The surface this binder covers on the sulfur carrier protein ThiS, from Sphingobacteriaceae, runs from a strand bearing two phenylalanines, across a short helix, to a largely polar loop.

The target sequence is: MEVNINHQTFFVNGQHLIAALESYGLTQTKGVAIAVNEHVVPKSSWESFQIHPGDHITIITAAQGG

The starting binder, an antibody Fv, is: VH: QVQLVQSGAEVKKPGASVKVSCKASGYTFINAFINWVRQAPGQGLEWMGWINTYGGVTNYAQKVQGRVTMTADTSTSTAYMDLRSLRSDDTAVYYCARQLFSSPRDLMDVWGQGTTVTVSS VL: DIVMTQTPLSLSVTPGQPASISCKSSQSLLDLRDESRLYWYLQKPGQPPQLLIYKASNRLSGVPDRFSGSGSGTDFTLKISRVEAEDVGIYYCMQGVQTPLTFGQGTKVEIK

The two are predicted to dock like this:
Amino acid sequence: MEVNINHQTFFVNGQHLIAALESYGLTQTKGVAIAVNEHVVPKSSWESFQIHPGDHITIITAAQGG
Amino acid sequence: QVQLVQSGAEVKKPGASVKVSCKASGYTFINAFINWVRQAPGQGLEWMGWINTYGGVTNYAQKVQGRVTMTADTSTSTAYMDLRSLRSDDTAVYYCARQLFSSPRDLMDVWGQGTTVTVSS
Amino acid sequence: DIVMTQTPLSLSVTPGQPASISCKSSQSLLDLRDESRLYWYLQKPGQPPQLLIYKASNRLSGVPDRFSGSGSGTDFTLKISRVEAEDVGIYYCMQGVQTPLTFGQGTKVEIK
Repeated sequence: MEVNINHQTFFVNGQHLIAALESYGLTQTKGVAIAVNEHVVPKSSWESFQIHPGDHITIITAAQGG
Repeated sequence: QVQLVQSGAEVKKPGASVKVSCKASGYTFINAFINWVRQAPGQGLEWMGWINTYGGVTNYAQKVQGRVTMTADTSTSTAYMDLRSLRSDDTAVYYCARQLFSSPRDLMDVWGQGTTVTVSS
Repeated sequence: DIVMTQTPLSLSVTPGQPASISCKSSQSLLDLRDESRLYWYLQKPGQPPQLLIYKASNRLSGVPDRFSGSGSGTDFTLKISRVEAEDVGIYYCMQGVQTPLTFGQGTKVEIK
């Protein structure tokens, strides 16, 4: 399926949010927040949260002070 | 029969550019990153970057940031690595390697044969 | 950057004897699924690297069962229970958890 991640189009071979994060290249969770269609998805739900074609996913990486 | 076939050896002068191709077959090209890894003579392996072949999003190693462009042509299932402003320490064998998105068990599981790039005056 | 440290850097092994290679990372290699993204490659003379072990302990299909990987987090080991002539080459560990992806220095395995 096709989804939007941070305003770019990605192909995802899977039905859950975690597959989209992997297609984006995200491998670790420290300092990361995620929203799907403007709704925050907690880390505990990433493996079970279903995504659909055309979903808008926002990945926010917290900038940690030096 | 997953295969990555790379372009042939290149000899360049300092300051020139090189573009290495990597043609994929036997799998769905848009389901993968293509990684580029180089190996200087007698040295270890150095990751240069990857490209998501769907949409063309890239991630470059800081050492080559600003000198490298990675692209993908989905109509020919071919990835490219363009390295500019070559220096003698860019002399290496350059490999492409696939990384499937939905198969987290296999990182760089299939490699191209390598392309020798020699930079000398 | 995650630093990958292999020991030893060179092994000279009598055929049929075991070999063991250590790989240590400067940071945890646990991923989104709590799996260690640690990979072992063999580069035979004149060849590209080939994947042997993925996610610390899983043999790739076609890799002989004399190869085994173990460890988690930051400390990893590749073992060859009985070294054969075809096992000669340079072994690399690699982390796949964080860009830049990084390799160990390599361990050259030779037959004595």

Residues are numbered sequentially along each chain, without an antibody numbering scheme. All structures and binding effects here are computed predictions, with no experimental measurement behind them.

At the start, the heavy chain covers target Gln8 through Phe11 and Ser23, while the light chain meets target Ile18, Glu22 and Leu26 through Thr29. Each mutant is made from, and compared with, the parent, meaning the best design so far.

Do heavy-chain Tyr54 to Arg and Phe101 to Leu push affinity up or down? Down, by prediction. In the parent, Tyr54 hydrogen-bonds to target Glu2 and lies along Thr9, Phe10 and Phe11, while heavy-chain Phe101 rests on target Ser23. The mutant cannot be placed reliably. Losing two aromatic faces may cost packing, but their effects cannot be separated.

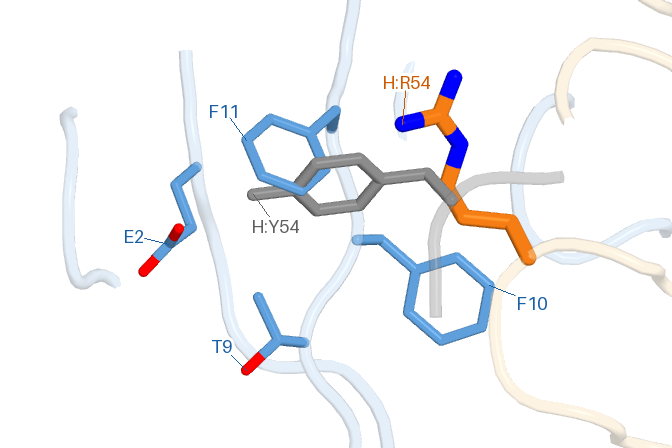
Heavy-chain Tyr54 to Arg, old side chain gray and new orange, with target Glu2, Thr9, Phe10 and Phe11 in blue. These views use one predicted model apiece and draw its polar contacts as dashes; only those that persist from model to model count as bonds in the text.

Is heavy-chain Gly55 to Leu better, worse or the same for binding? It is predicted to be worse. Gly55 only grazes target Thr9, and the mutant has no dependable binding geometry. Leucine may be too bulky this close to the strand.

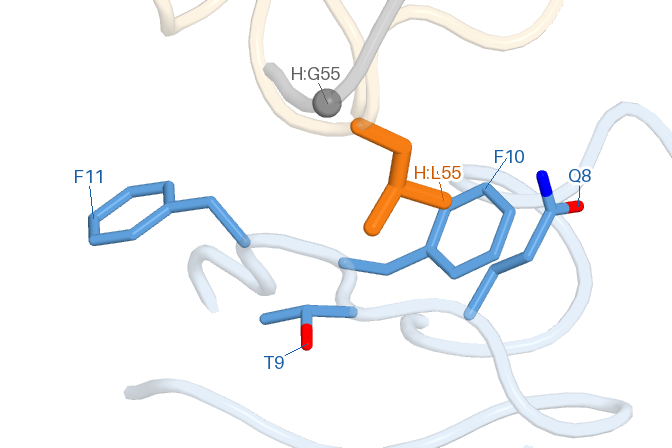
Heavy-chain Gly55 to Leu, overlaid on the parent's pose, with target Gln8 through Phe11.

If the heavy chain carried Tyr54 to Arg and Val57 to Phe, would binding strengthen? No, it is expected to weaken. Both positions lie in CDR-H2, where Val57 touches target Gln8 and Phe10. Arginine could in principle pair with target Glu2, but the mutant's placement is too uncertain to show this.

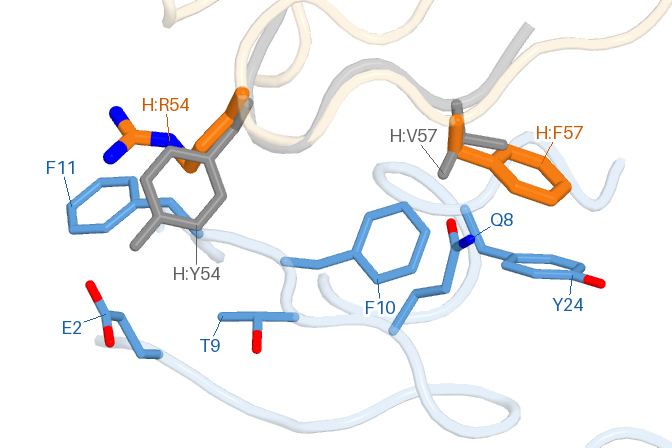
Heavy-chain Tyr54 to Arg and Val57 to Phe, with target Glu2, Gln8 through Phe11, and Tyr24.

If we introduce heavy-chain Tyr54 to Trp and Val57 to Asn, should we expect improvement? No, expect a decline. Tryptophan enlarges the ring facing the target strand and lacks the hydroxyl, while asparagine puts a polar group where valine meets target Phe10. Either could hurt, and no trustworthy complex emerges to say which.

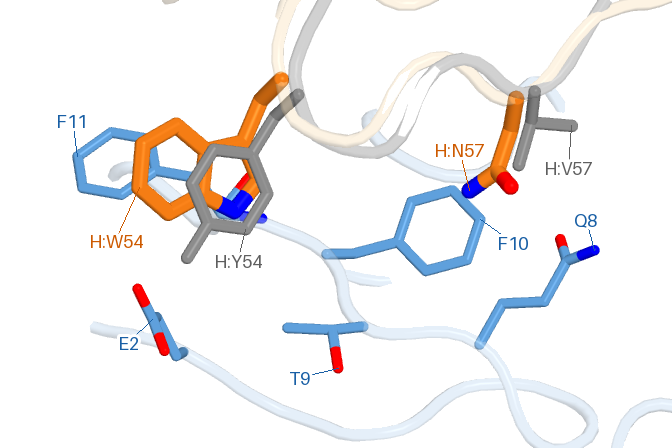
Heavy-chain Tyr54 to Trp and Val57 to Asn, with target Glu2 and Gln8 through Phe11.

Which way do heavy-chain Pro104 to Ala and light-chain Leu32 to Asn move affinity? Down, as computed. Pro104 has no lasting target contact, but Leu32 nestles against target Ile18 and Leu26 through Thr29, sharing a backbone hydrogen bond with Thr27. Lost hydrophobic packing is a plausible cause, though the mutations are paired and the new geometry is unresolved.

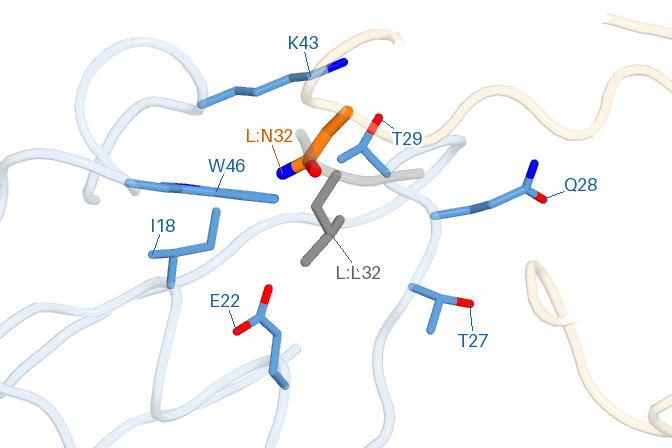
Light-chain Leu32 to Asn, overlaid on the parent's pose, with target residues including Ile18 and Thr27 through Thr29.

How does a mutant with heavy-chain Asn52 to Gln and light-chain Leu32 to Glu compare with the parent? Its predicted binding is worse. Asn52 hydrogen-bonds to the backbone of target Ser23, and the longer glutamine may overshoot. Glutamate brings charge to leucine's partly hydrophobic site. Without a reliable pose, both explanations remain inferences.

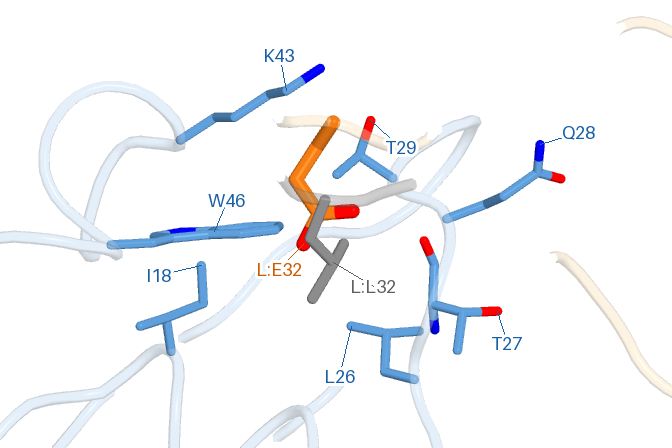
Light-chain Leu32 to Glu, overlaid on the parent's pose, with target residues including Ile18 and Leu26 through Thr29.

Would heavy-chain Asn31 to Thr and Val57 to Lys make binding stronger? Yes, predicted binding strengthens, and this mutant becomes the parent. Thr31 touches target Phe11 as asparagine does. Lys57 keeps target Phe10 and exchanges Gln8 for Tyr24, perhaps because its long aliphatic stem can span both rings. Heavy-chain Ser102 also gains a hydrogen bond to target Glu22. This pair alone cannot apportion the credit.

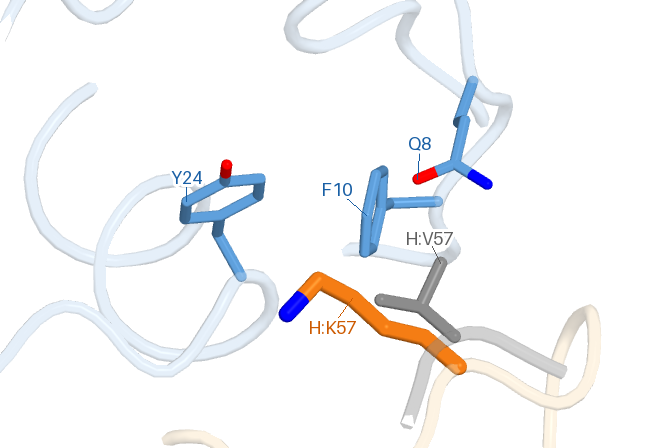
Heavy-chain Val57 to Lys, with target Gln8, Phe10 and Tyr24.

Should we expect heavy-chain Gly55 to Ser to improve the binder? Yes, improvement is expected, and the mutation is kept. Glycine has no consistent contact in this parent, whereas serine leans on target Phe10. Heavy-chain Asn52 now meets that ring too, and light-chain Arg33 gains a salt bridge to target Glu47. A small side chain seems to fit where leucine does not.

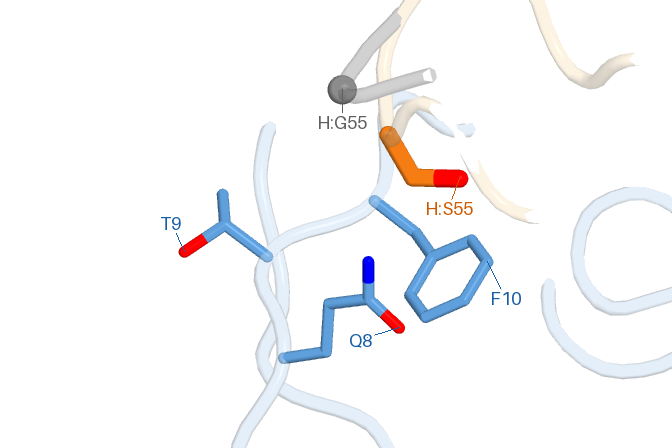
Heavy-chain Gly55 to Ser, with target Gln8, Thr9 and Phe10.

Do heavy-chain Ser55 to Thr and Phe101 to Gln raise or lower affinity? They lower predicted affinity sharply. The parent's residues lie against target Phe10 and Ser23, respectively, while the mutant's contacts are uncertain. Threonine's branch may crowd the strand, glutamine may poorly replace an aromatic face, or both.

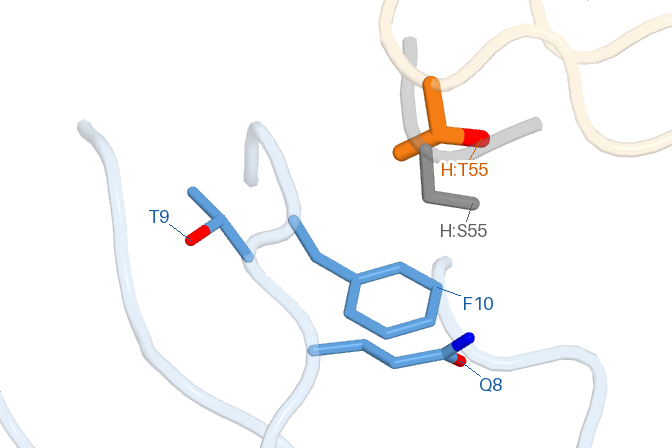
Heavy-chain Ser55 to Thr, with target Gln8, Thr9 and Phe10.

Is heavy-chain Tyr54 to Phe with Phe101 to Met better, worse or the same? Worse, according to the prediction. Both replacements keep their packing partners, but Phe54 lacks the hydroxyl that bonds to target Glu2. Heavy-chain Ser102 also loses its bond to target Glu22, and light-chain Arg33 its salt bridge to target Glu47. Packing alone appears insufficient, though neither mutation is isolated.

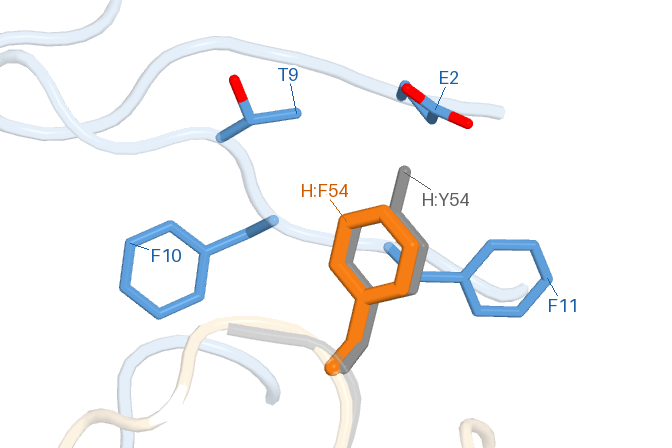
Heavy-chain Tyr54 to Phe, with target Glu2, Thr9, Phe10 and Phe11.

With heavy-chain Ser55 to Ala and Leu107 to Gly, would binding get stronger? No, modelled binding stays about the same, and the parent stands. Ala55 still touches target Phe10, and its backbone bonds to target Gln8. Neither residue at 107 engages the target steadily. Light-chain Arg37 gains a salt bridge to target Glu22, while heavy-chain Phe33 leaves target Ser23. Smallness may matter more than a hydroxyl at 55.

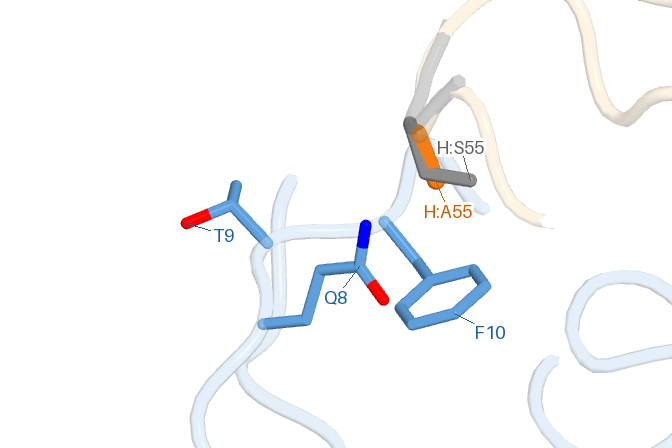
Heavy-chain Ser55 to Ala, with target Gln8, Thr9 and Phe10.

If we introduce light-chain Ala56 to Val, should the binder improve? Yes, a gain is predicted, and valine is carried forward. Neither side chain at this CDR-L2 position holds a target contact, so the contacts do not explain the result.

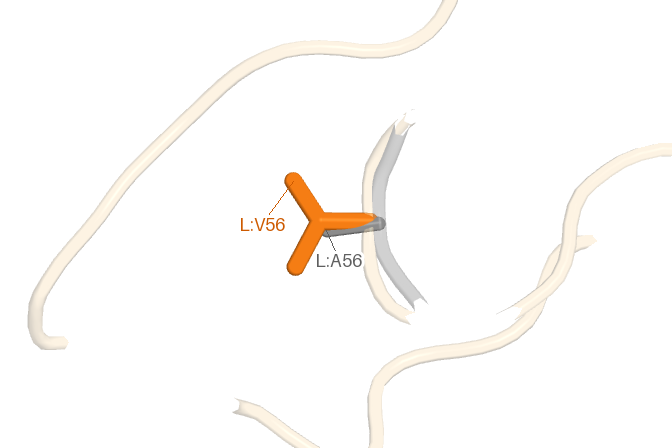
Light-chain Ala56 to Val, with no target residue near enough to draw.

Does heavy-chain Lys57 to Val push affinity up or down? Computed affinity goes down, so lysine stays. Valine retains target Phe10 but loses Tyr24. Heavy-chain Trp50 also loses contact with target Gly25, and heavy-chain Ser55 loses a backbone bond to target Gln8. This single reversal shows that lysine contributes in its own right, probably through its reach.

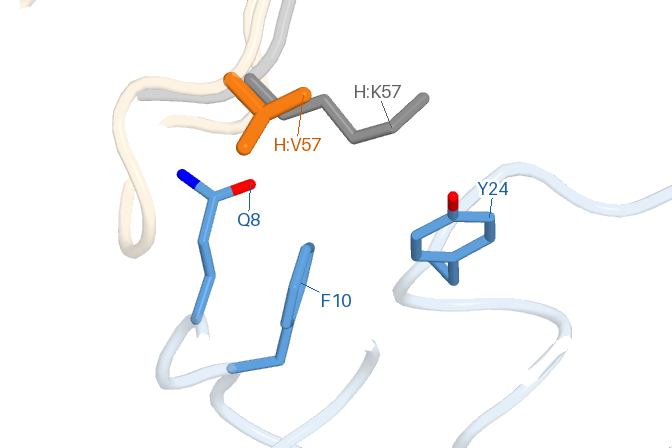
Heavy-chain Lys57 to Val, with target Gln8, Phe10 and Tyr24.

Is heavy-chain Ile30 to Trp with Phe101 to Leu better than the parent, worse or equal? It is predicted to be worse. Trp30 lies against target Phe11, which isoleucine only brushes. Leu101 keeps target Ser23 and bonds through its backbone to target Asn13. However, light-chain Leu32 loses its backbone bond to target Thr27, and light-chain Val97 its packing against target Gln28. Those distant losses may outweigh the local gains.

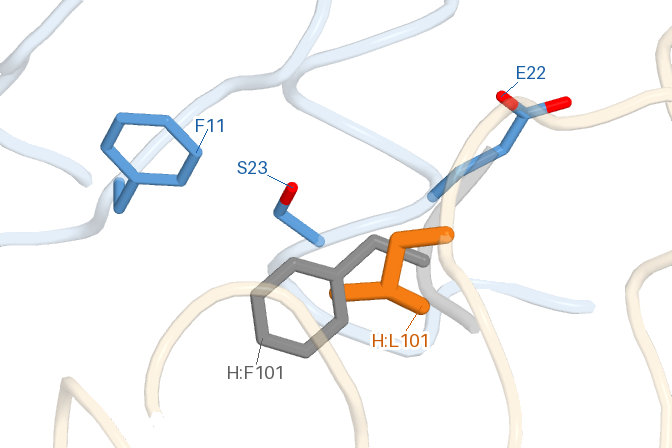
Heavy-chain Phe101 to Leu, with target Phe11, Glu22 and Ser23.

If the binder carried heavy-chain Leu107 to Gly and light-chain Leu101 to Tyr, would binding strengthen? Yes, it is expected to, and both mutations join the parent. Neither leucine nor the new glycine contacts the target steadily, and tyrosine merely skims target Thr27. The contacts explain little, and neither mutation has been tested alone.

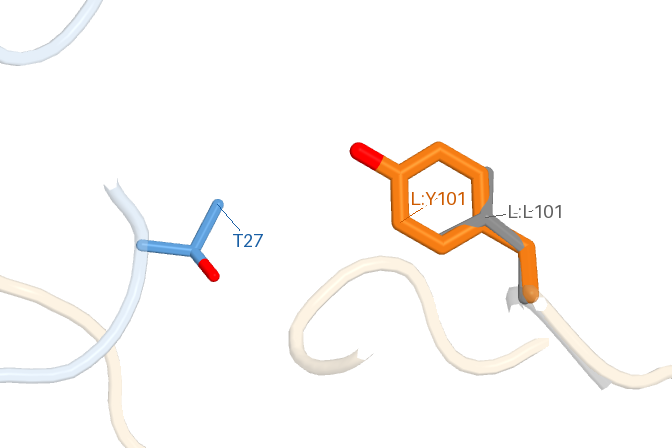
Light-chain Leu101 to Tyr, with target Thr27.

Should light-chain Tyr101 to Lys bring an improvement? No, expect no meaningful change, so tyrosine remains. The faint contact with target Thr27 disappears, while light-chain Gln98 gains packing against target Gln28. An aromatic ring seems unnecessary here.

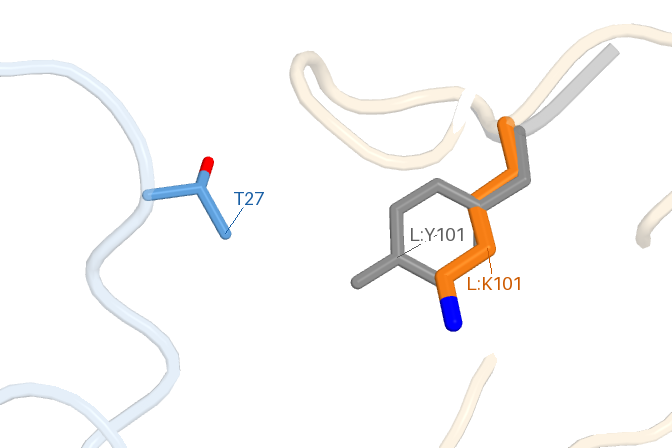
Light-chain Tyr101 to Lys, with target Thr27.

Does light-chain Asp34 to Asn move affinity up or down? Neither way, the prediction suggests, and the parent is retained. Removing the charge removes a salt bridge to target Lys43. That pairing may contribute little, as is common where water competes for both charges.

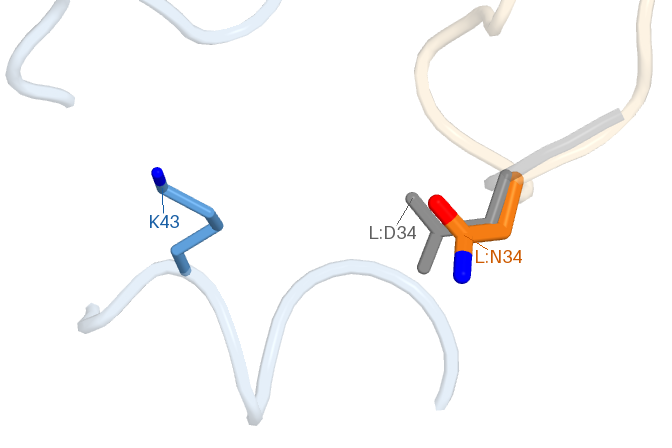
Light-chain Asp34 to Asn, with target Lys43.

The best design overall combines heavy-chain Asn31 to Thr, Gly55 to Ser, Val57 to Lys and Leu107 to Gly with light-chain Ala56 to Val and Leu101 to Tyr. It is predicted to bind far better than the start, with a confidently modelled interface.

Its sequence is: VH: QVQLVQSGAEVKKPGASVKVSCKASGYTFITAFINWVRQAPGQGLEWMGWINTYSGKTNYAQKVQGRVTMTADTSTSTAYMDLRSLRSDDTAVYYCARQLFSSPRDGMDVWGQGTTVTVSS VL: DIVMTQTPLSLSVTPGQPASISCKSSQSLLDLRDESRLYWYLQKPGQPPQLLIYKVSNRLSGVPDRFSGSGSGTDFTLKISRVEAEDVGIYYCMQGVQTPYTFGQGTKVEIK

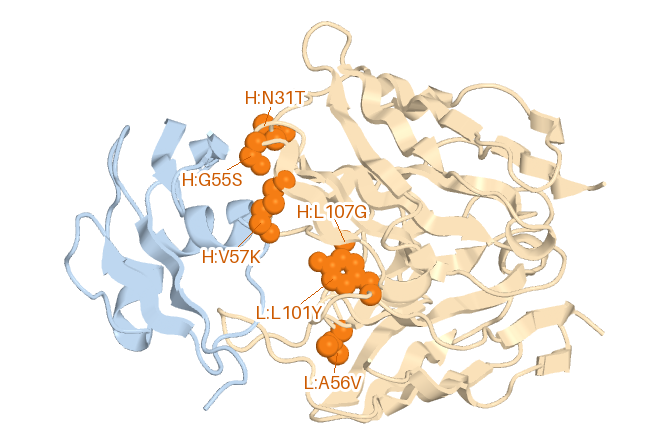
The whole final complex, target pale blue and binder pale orange, with side chains that differ from the start as orange spheres.

Against this target, the predictions favor a heavy chain fitted closely around target Phe10 and Phe11. That means tyrosine at 54 to cover the strand and bond to target Glu2, a small residue such as serine at 55, and lysine at 57 to reach target Tyr24. Along the helix, they favor keeping heavy-chain Asn52 and Phe101 against target Ser23, with heavy-chain Ser102 and light-chain Arg33 as polar partners for target Glu22. At the loop, they favor hydrophobic light-chain Leu32, with backbone hydrogen bonds to target Thr27. Light-chain Val56 and the pair of heavy-chain Gly107 and light-chain Tyr101 also help, for unclear reasons.

The predictions argue against bulk at heavy-chain 55 and shortening heavy-chain 57 to valine. They also discourage replacing heavy-chain Tyr54 or Phe101, or making light-chain 32 polar, although that evidence comes entirely from paired mutations.